Editing an antibody against a DUF2635 domain-containing protein

The binder covers a helix, the strand after it and nearby loops on its target, a DUF2635 domain-containing protein from Rhodospirillaceae. It is an antibody Fv that makes contact through its heavy chain. All structures and binding effects here, however plausible, are computed rather than measured.

Target: MFVIPAPAGADLPGTHLRVLDPDTGRALPETGAEVPATPYWLRRLAEGDVIVPAPARPRKSAQE

Starting design: VH: EVQLVESGGGLVQPGGSLRLSCAASGFEVYNRKIHWVRQAPGKGLEWVASIHLLLKIISYADSVKGRFTISADTSKNTAYLQMNSLRAEDTAVYYCARNRPRPPGEPLDIPNSALKYWGQGTLVTVSS VL: DIQMTQSPSSLSASVGDRVTITCRASQSISSVVAWYQQKPGKAPKLLIYSDSNLQSGVPSRFSGSRSGTDFTLTISSLQPEDFATYYCQQEHNNLVTFGQGTKVEIK

The predicted pose of the binder on its target:
Amino acid sequence: MFVIPAPAGADLPGTHLRVLDPDTGRALPETGAEVPATPYWLRRLAEGDVIVPAPARPRKSAQE
Amino acid sequence: EVQLVESGGGLVQPGGSLRLSCAASGFEVYNRKIHWVRQAPGKGLEWVASIHLLLKIISYADSVKGRFTISADTSKNTAYLQMNSLRAEDTAVYYCARNRPRPPGEPLDIPNSALKYWGQGTLVTVSS
Amino acid sequence: DIQMTQSPSSLSASVGDRVTITCRASQSISSVVAWYQQKPGKAPKLLIYSDSNLQSGVPSRFSGSRSGTDFTLTISSLQPEDFATYYCQQEHNNLVTFGQGTKVEIK
């Protein structure tokens, strides 16, 4: 799954959290990376540390 | 700036229905768990439900299972609480809430379940 | 199911007093506890996250600690603006539980 580090709080627009990738030992790129659906990455999604890029707007969300 | 605004509260008869809205700004509801928490007059906080739309994780308190449905609409960036078969004990101020942003440098192994952002609430009164 | 039993349900104190509020989990949990302050007519305000961490902008007279299944909020020197109701909160298996609250009143 492709993920991006979340923005670093509402007070710092244009900056992103530094999210360590345990497999590479390096932070995710600000532009994102493909990551496996492991418990680690699902936890990062659940807690809002990484996000899936928003689809092009406007989006019809009725199918979601 | 993250904001949450509840709406849709009002007076409703027992057995009736009402839909609450939680309009979000400053983040995408698709990527964040949204909670509903209620507070009956003069009483404590009671968690009601949560949704993580991306992960398709929905949870309810036992007191509302089968009567309430939580949902979200990414095109409107809004979460909803559909309340059916309303009872007098459902009378409360209903808040929506979201977890705090993790600050730079905080270890990721620390759980981030604390709720930083709250709306001002919407009052639901269930009365004959 | 994790229950959070908060004590006391109310207390009276004077400005300058040390105040201690306790939440007890019904069983050992691996999750963390948050503490909230709420004033009448307002939404709850986050004070402490992850048992003992002070939320940004919260005065340092507030502190949290954990010992086994007991979680404690301490106000080292009570101020006039601290008269409010306090709640603990945890999340376990996507279920959230609040303590029933502690009302802190002026003596």

Numbering runs sequentially along each chain, not by an antibody scheme. Each trial is compared with the reference, the best design so far.

Q: Trial 1 is heavy L55F. The leucine rests against target L45 and A46. Is the variant predicted to lose grip?

A: Yes, its modelled grip loosens greatly, and no reliable bound arrangement emerges. A rigid ring is probably too bulky for this spot on the helix.

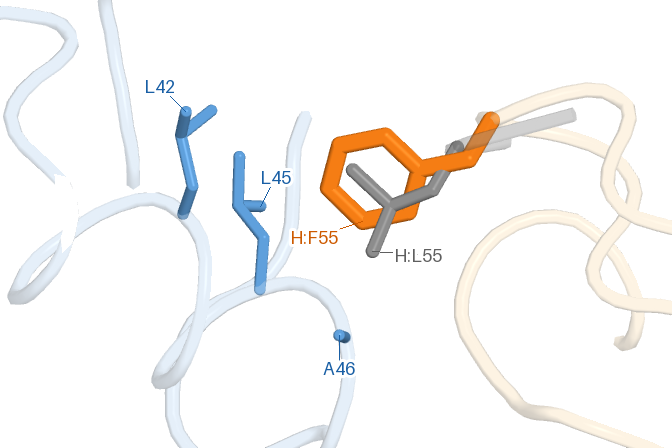
Heavy L55F beside target L42, L45 and A46, with the old side chain gray, the new one orange and target residues blue. In every panel, a dashed line is a polar contact in that particular model; the text goes by what most predictions agree on, which may be fewer bonds.

Q: Trial 2 is heavy Y30K+N99D+L108N. Y30 has no steady contact, N99 hydrogen-bonds to the backbone of target E47, and L108 lies against target V19 and R44, with a backbone hydrogen bond to R44. Is this a predicted gain or loss?

A: A large loss, with no dependable placement. D99 may repel target E47, and N108 may give up nonpolar packing, but the effects cannot be separated.

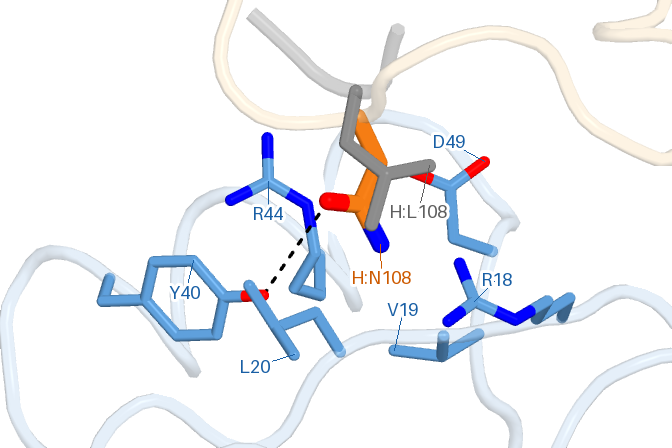
Heavy L108N near target V19, R44 and D49.

Q: Trial 3 is heavy Y30L alone, replacing that tyrosine without a steady partner. Should it go into affinity maturation?

A: Yes; it is predicted to boost binding and joins the reference. L30 packs against target V52, and heavy E28 gains contact with target A54. Leucine probably extends the nonpolar contact along the strand.

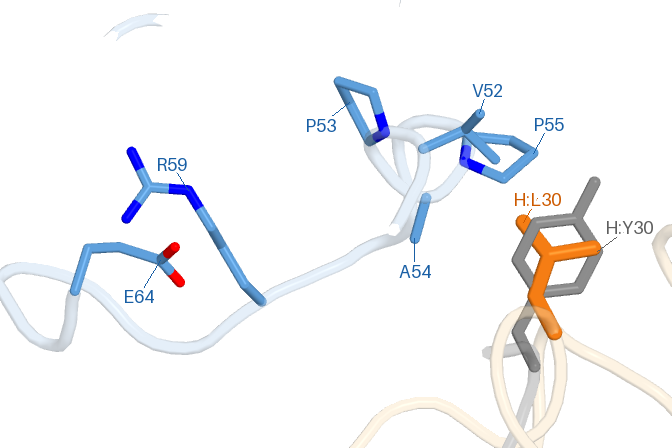
Heavy Y30L near target V52, P53 and A54.

Q: Trial 4 is heavy N99Y, replacing the asparagine bonded to the backbone of target E47. How does the modelled variant bind?

A: Far more weakly than the reference. The hydrogen bond disappears, and tyrosine only grazes target A46. The position seems to need a compact polar side chain.

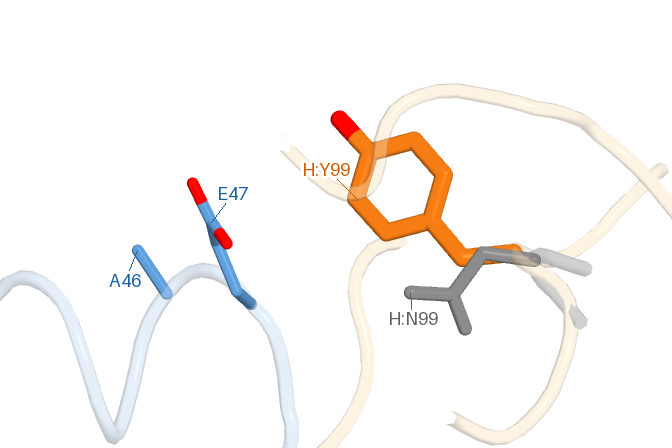
Heavy N99Y beside target A46 and E47.

Q: Trial 5 is heavy R32Y+P104R. R32 touches target G48 and hydrogen-bonds to its backbone; P104 rests on target A8. How is the computed favourability of binding affected?

A: It goes up, and both edits are carried forward. Y32 covers target G48 and I51, and heavy R102 gains a backbone hydrogen bond with target G9. R104 sits near the like-charged target R18, so the ring's broader packing is the likelier benefit, though neither edit is isolated.

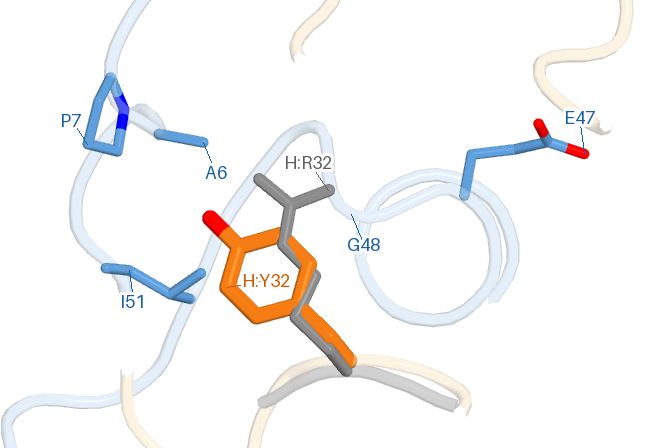
Heavy R32Y near target P7, G48 and I51.

Q: Trial 6 is heavy P103Q+L108K. P103 grazes target G9 and L17, while L108 lies against target V19 and R44. Would the variant be expected to lose grip?

A: No, its predicted grip stays about the same, and the reference stands. Q103 remains peripheral. K108 keeps leucine's contacts, adds target L17 and D49, and hydrogen-bonds to the backbone of target R18. Lysine's long carbon chain probably substitutes for leucine.

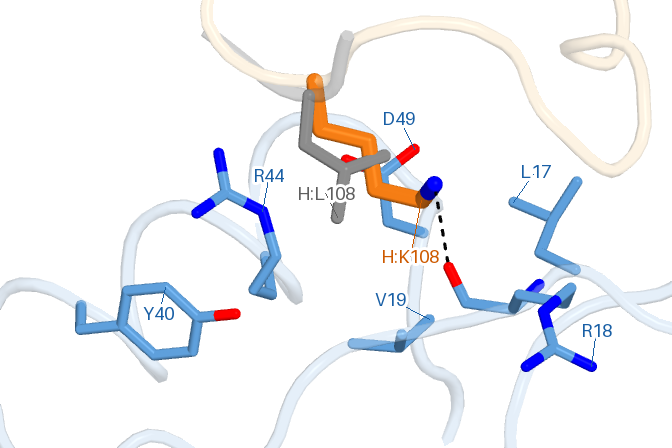
Heavy L108K among target L17, R18, V19, R44 and D49.

Q: Trial 7 is heavy S113K, where serine makes no lasting contact. Is that a computed gain or loss?

A: Neither, so it is left out. K113 forms a salt bridge with target E47, while heavy R102 comes near the like-charged target R44. These may offset each other.

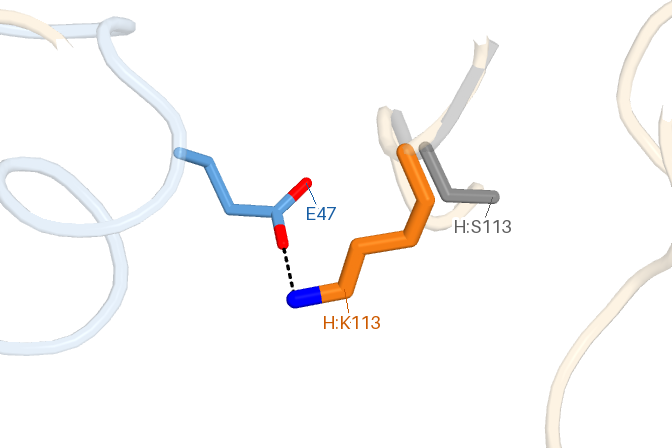
Heavy S113K beside target E47.

Q: Trial 8 is heavy Y32R+P101G. Y32 covers target G48 and I51, and P101 rests on target G9. Should the pair go into affinity maturation?

A: No; it is predicted to undermine binding. R32 regains its bond to target G48 but misses I51, and G101 has no steady partner. Despite gains elsewhere, heavy L30, H52 and N99 each lose a contact. Lost ring packing and a floppier loop could both contribute.

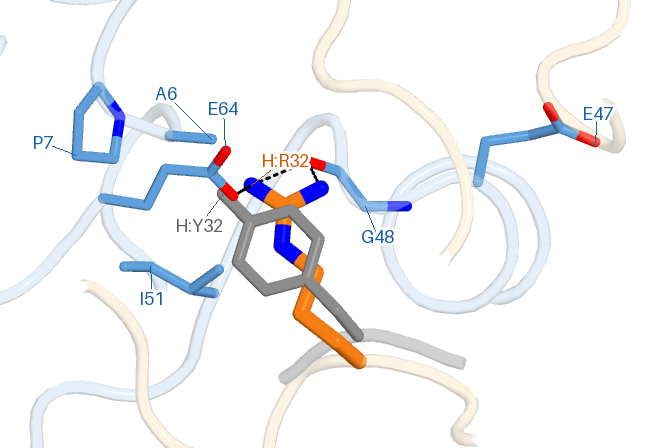
Heavy Y32R near target P7, G48 and I51.

Q: Trial 9 is heavy Y32D+H52V+P111V. Y32 lies on target G48 and I51, H52 touches target A46 and bonds to the backbone of L45, and P111 brushes target E47. How does the modelled variant bind?

A: Far more weakly than the reference, with no trustworthy pose. Aspartate presumably suits the nonpolar patch poorly, and valine cannot supply histidine's hydrogen bond, but no single edit can be blamed.

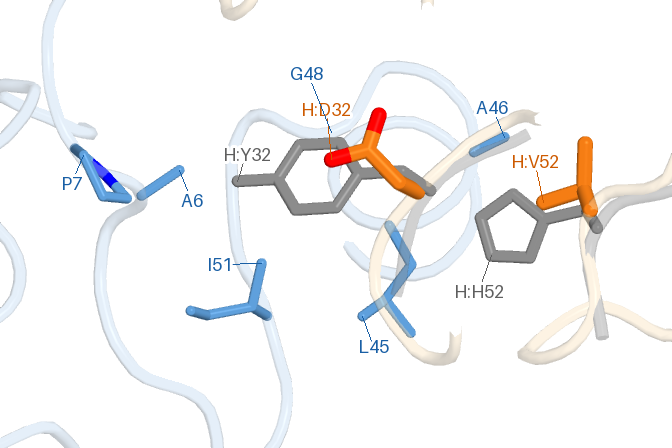
Heavy Y32D and H52V overlaid on the reference pose, near target L45, A46, G48 and I51.

Q: Trial 10 is heavy I58T, at a position without steady target contact. What happens to the computed favourability of binding?

A: It is essentially unaffected, and the reference stands. Threonine also stays clear of the target, which probably explains the tolerance.

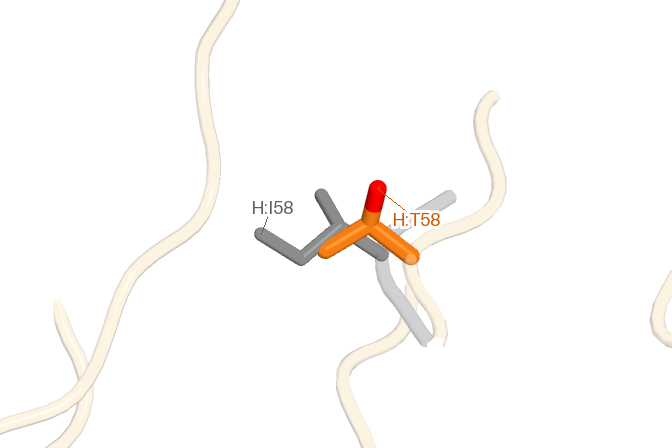
Heavy I58T, with no target residue near enough to draw.

Q: Trial 11 is heavy L108H+N112R+Y117H. L108 lies against target V19 and R44, N112 has a backbone hydrogen bond to target E47, and Y117 has no steady partner. Is the variant predicted to lose grip?

A: Yes, its modelled grip loosens sharply. H108 hydrogen-bonds to target R18 and D49, R112 forms a salt bridge with D49, and H117 stays uninvolved. However, position 108 leaves target R44, heavy Y32 leaves target G48, and heavy N99 loses its bond. The new polar contacts may come at the cost of the original fit.

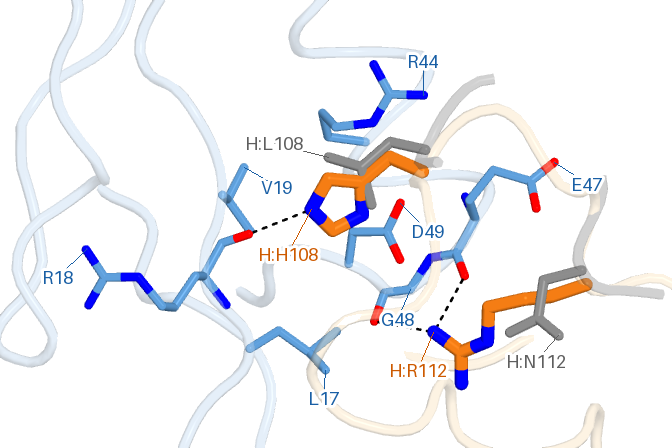
Heavy L108H and N112R near target R18, V19, R44, E47 and D49.

Q: Trial 12 is heavy E28Q. The glutamate touches target A54 and forms a salt bridge with target R57. Is this a predicted gain or loss?

A: Neither, and E28 stays. Glutamine keeps the A54 contact and trades the salt bridge for a hydrogen bond to that residue's backbone, so the charge seems dispensable.

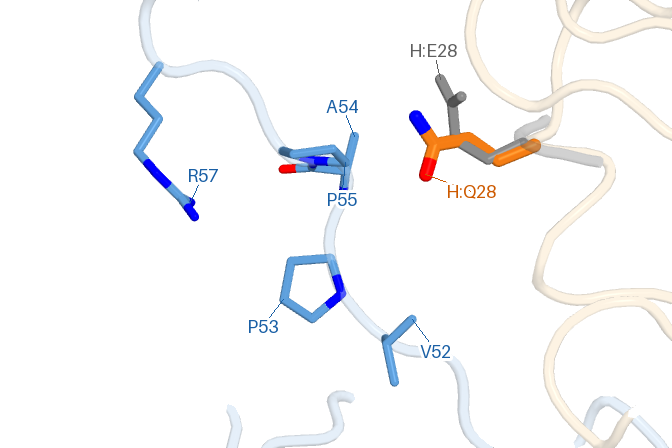
Heavy E28Q near target A54 and R57.

Q: Trial 13 is heavy Y32F, changing the ring on target G48 and I51. Should it go into affinity maturation?

A: Optional; predicted binding is about the same, and Y32 stays. Phenylalanine keeps both contacts, suggesting that the ring matters more than the hydroxyl. Heavy E28 loses its salt bridge without evident cost.

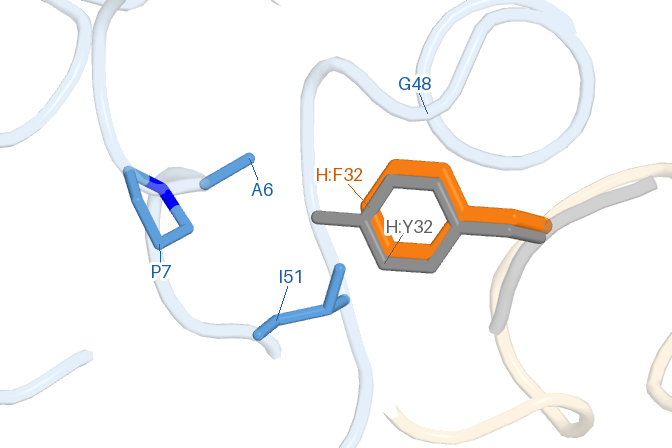
Heavy Y32F beside target G48 and I51.

Q: Trial 14 is heavy K56E+R104E+I110T. R104 sits near target R18, while K56 and I110 lack steady contacts. How does the modelled variant bind?

A: More weakly than the reference. E104 only skims target R18 and its neighbours, forming no salt bridge, and the other two remain out of contact. Heavy R102 loses its salt bridge with target E47, a possible cause.

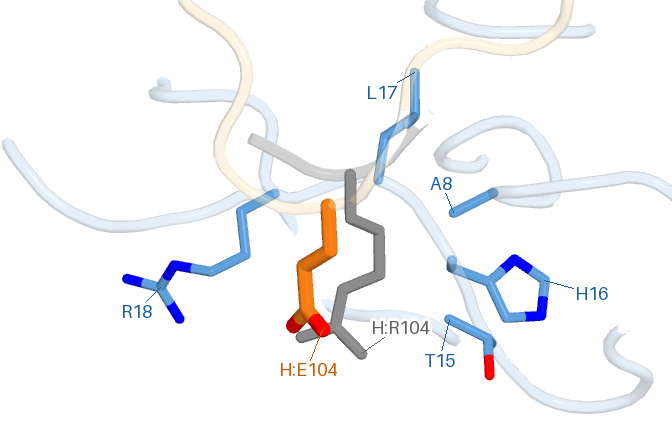
Heavy R104E near target A8, H16, L17 and R18.

Q: Trial 15 is heavy N31L+Y32F+L55I. N31 touches target I51 and bonds to the backbone of V52, Y32 covers target G48 and I51, and L55 meets target L45 and A46. How is the computed favourability of binding affected?

A: It drops steeply, leaving no credible pose. Y32F alone is tolerated, so suspicion falls on losing N31's hydrogen bond, changing the branching at 55, or both.

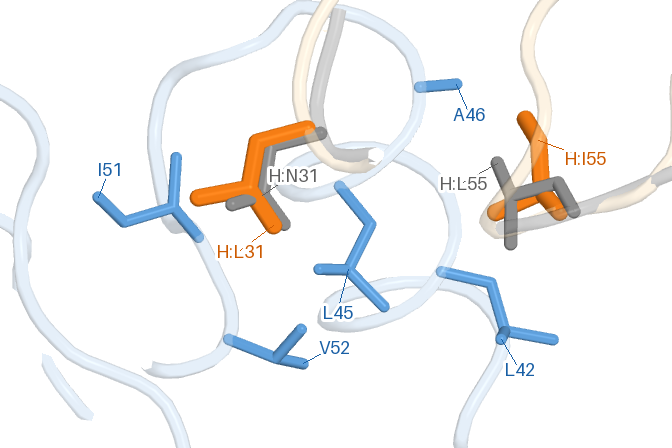
Heavy L55I and N31L overlaid on the reference pose, near target L45, A46, I51 and V52.

Q: Trial 16 is heavy P103S+R104P+S113T. P103 grazes target G9 and L17, R104 neighbours target R18, and S113 has no steady partner. Would the variant be expected to lose grip?

A: No, its predicted grip is about the same, and the reference stands. P104 packs against target A8, L12 and T15, while S103 and T113 contribute little contact. Tolerating proline again hints that Y32 drives the gain in trial 5.

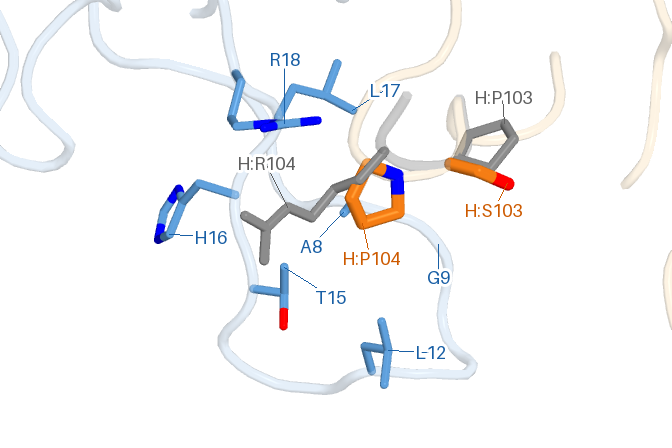
Heavy R104P and P103S near target A8, L12, T15 and L17.

Q: Trial 17 is heavy K33R+G105D+L115F, at three positions without steady target contact. Is this a computed gain or loss?

A: A gain, and all three edits join the reference. D105 forms a salt bridge with target R18, heavy R104 gains a backbone hydrogen bond with R18, and heavy L108 reaches target L17. The aspartate plausibly anchors the loop, though R33 and F115, still out of contact, could help indirectly.

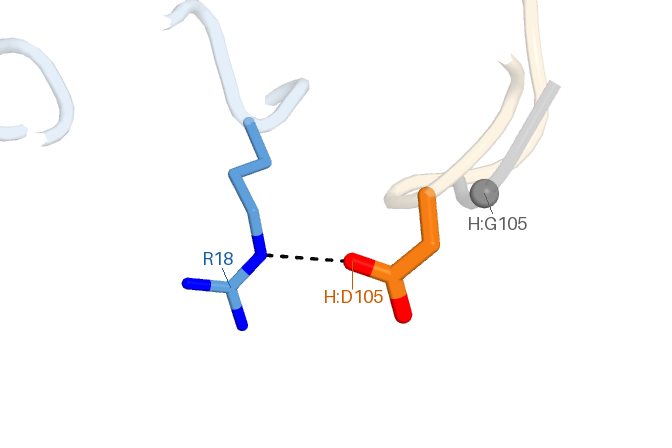
Heavy G105D beside target R18.

Q: Trial 18 is heavy Y32F on this reference, where tyrosine still covers target G48 and I51. Should it go into affinity maturation?

A: Optional; predicted binding again seems unaffected, and Y32 stays. Phenylalanine makes the same contacts, so the hydroxyl appears unnecessary.

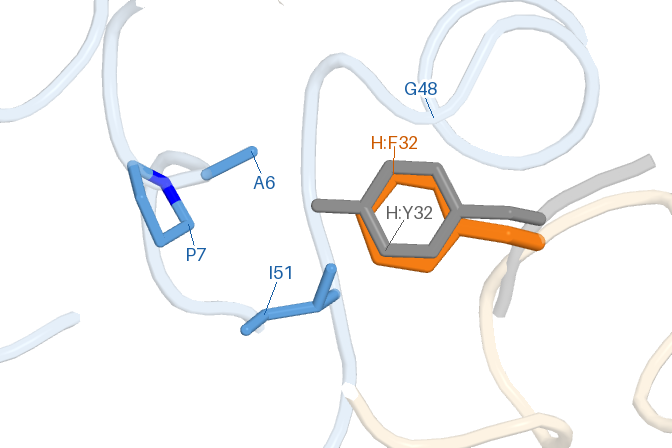
Heavy Y32F near target P7, G48 and I51.

The best design comes from trial 17 and carries heavy Y30L+R32Y+K33R+P104R+G105D+L115F, with the light chain unchanged. Its interface is confidently modelled, and it is predicted to bind far better than the start.

Final design: VH: EVQLVESGGGLVQPGGSLRLSCAASGFEVLNYRIHWVRQAPGKGLEWVASIHLLLKIISYADSVKGRFTISADTSKNTAYLQMNSLRAEDTAVYYCARNRPRPRDEPLDIPNSAFKYWGQGTLVTVSS VL: DIQMTQSPSSLSASVGDRVTITCRASQSISSVVAWYQQKPGKAPKLLIYSDSNLQSGVPSRFSGSRSGTDFTLTISSLQPEDFATYYCQQEHNNLVTFGQGTKVEIK

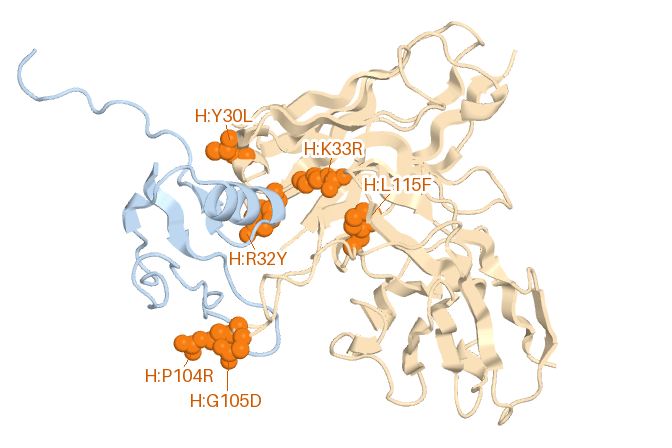
The final complex, with the target pale blue, the binder pale orange and side chains changed from the start as orange spheres.

The predictions favor nonpolar cover over the target's helix and strand: leucine at heavy 30 against target V52, an aromatic ring at heavy 32 over target G48 and I51, and leucines at heavy 54 and 55 against target L45. Heavy 108 appears to need an aliphatic stretch, from leucine or lysine, against target V19 and R44.

They also favor keeping heavy N31, H52, N99 and N112, which hydrogen-bond with target V52, L45 and E47. Charge seems best placed with heavy R102 facing target E47 and D49, and heavy D105 facing target R18.

The predictions argue against large rings at heavy 55 or 99 and, less certainly because the edits come in groups, against a charge at 32, an acid at 99, or asparagine or histidine at 108. An added salt bridge does not by itself improve modelled binding, especially where it costs existing packing and backbone hydrogen bonds.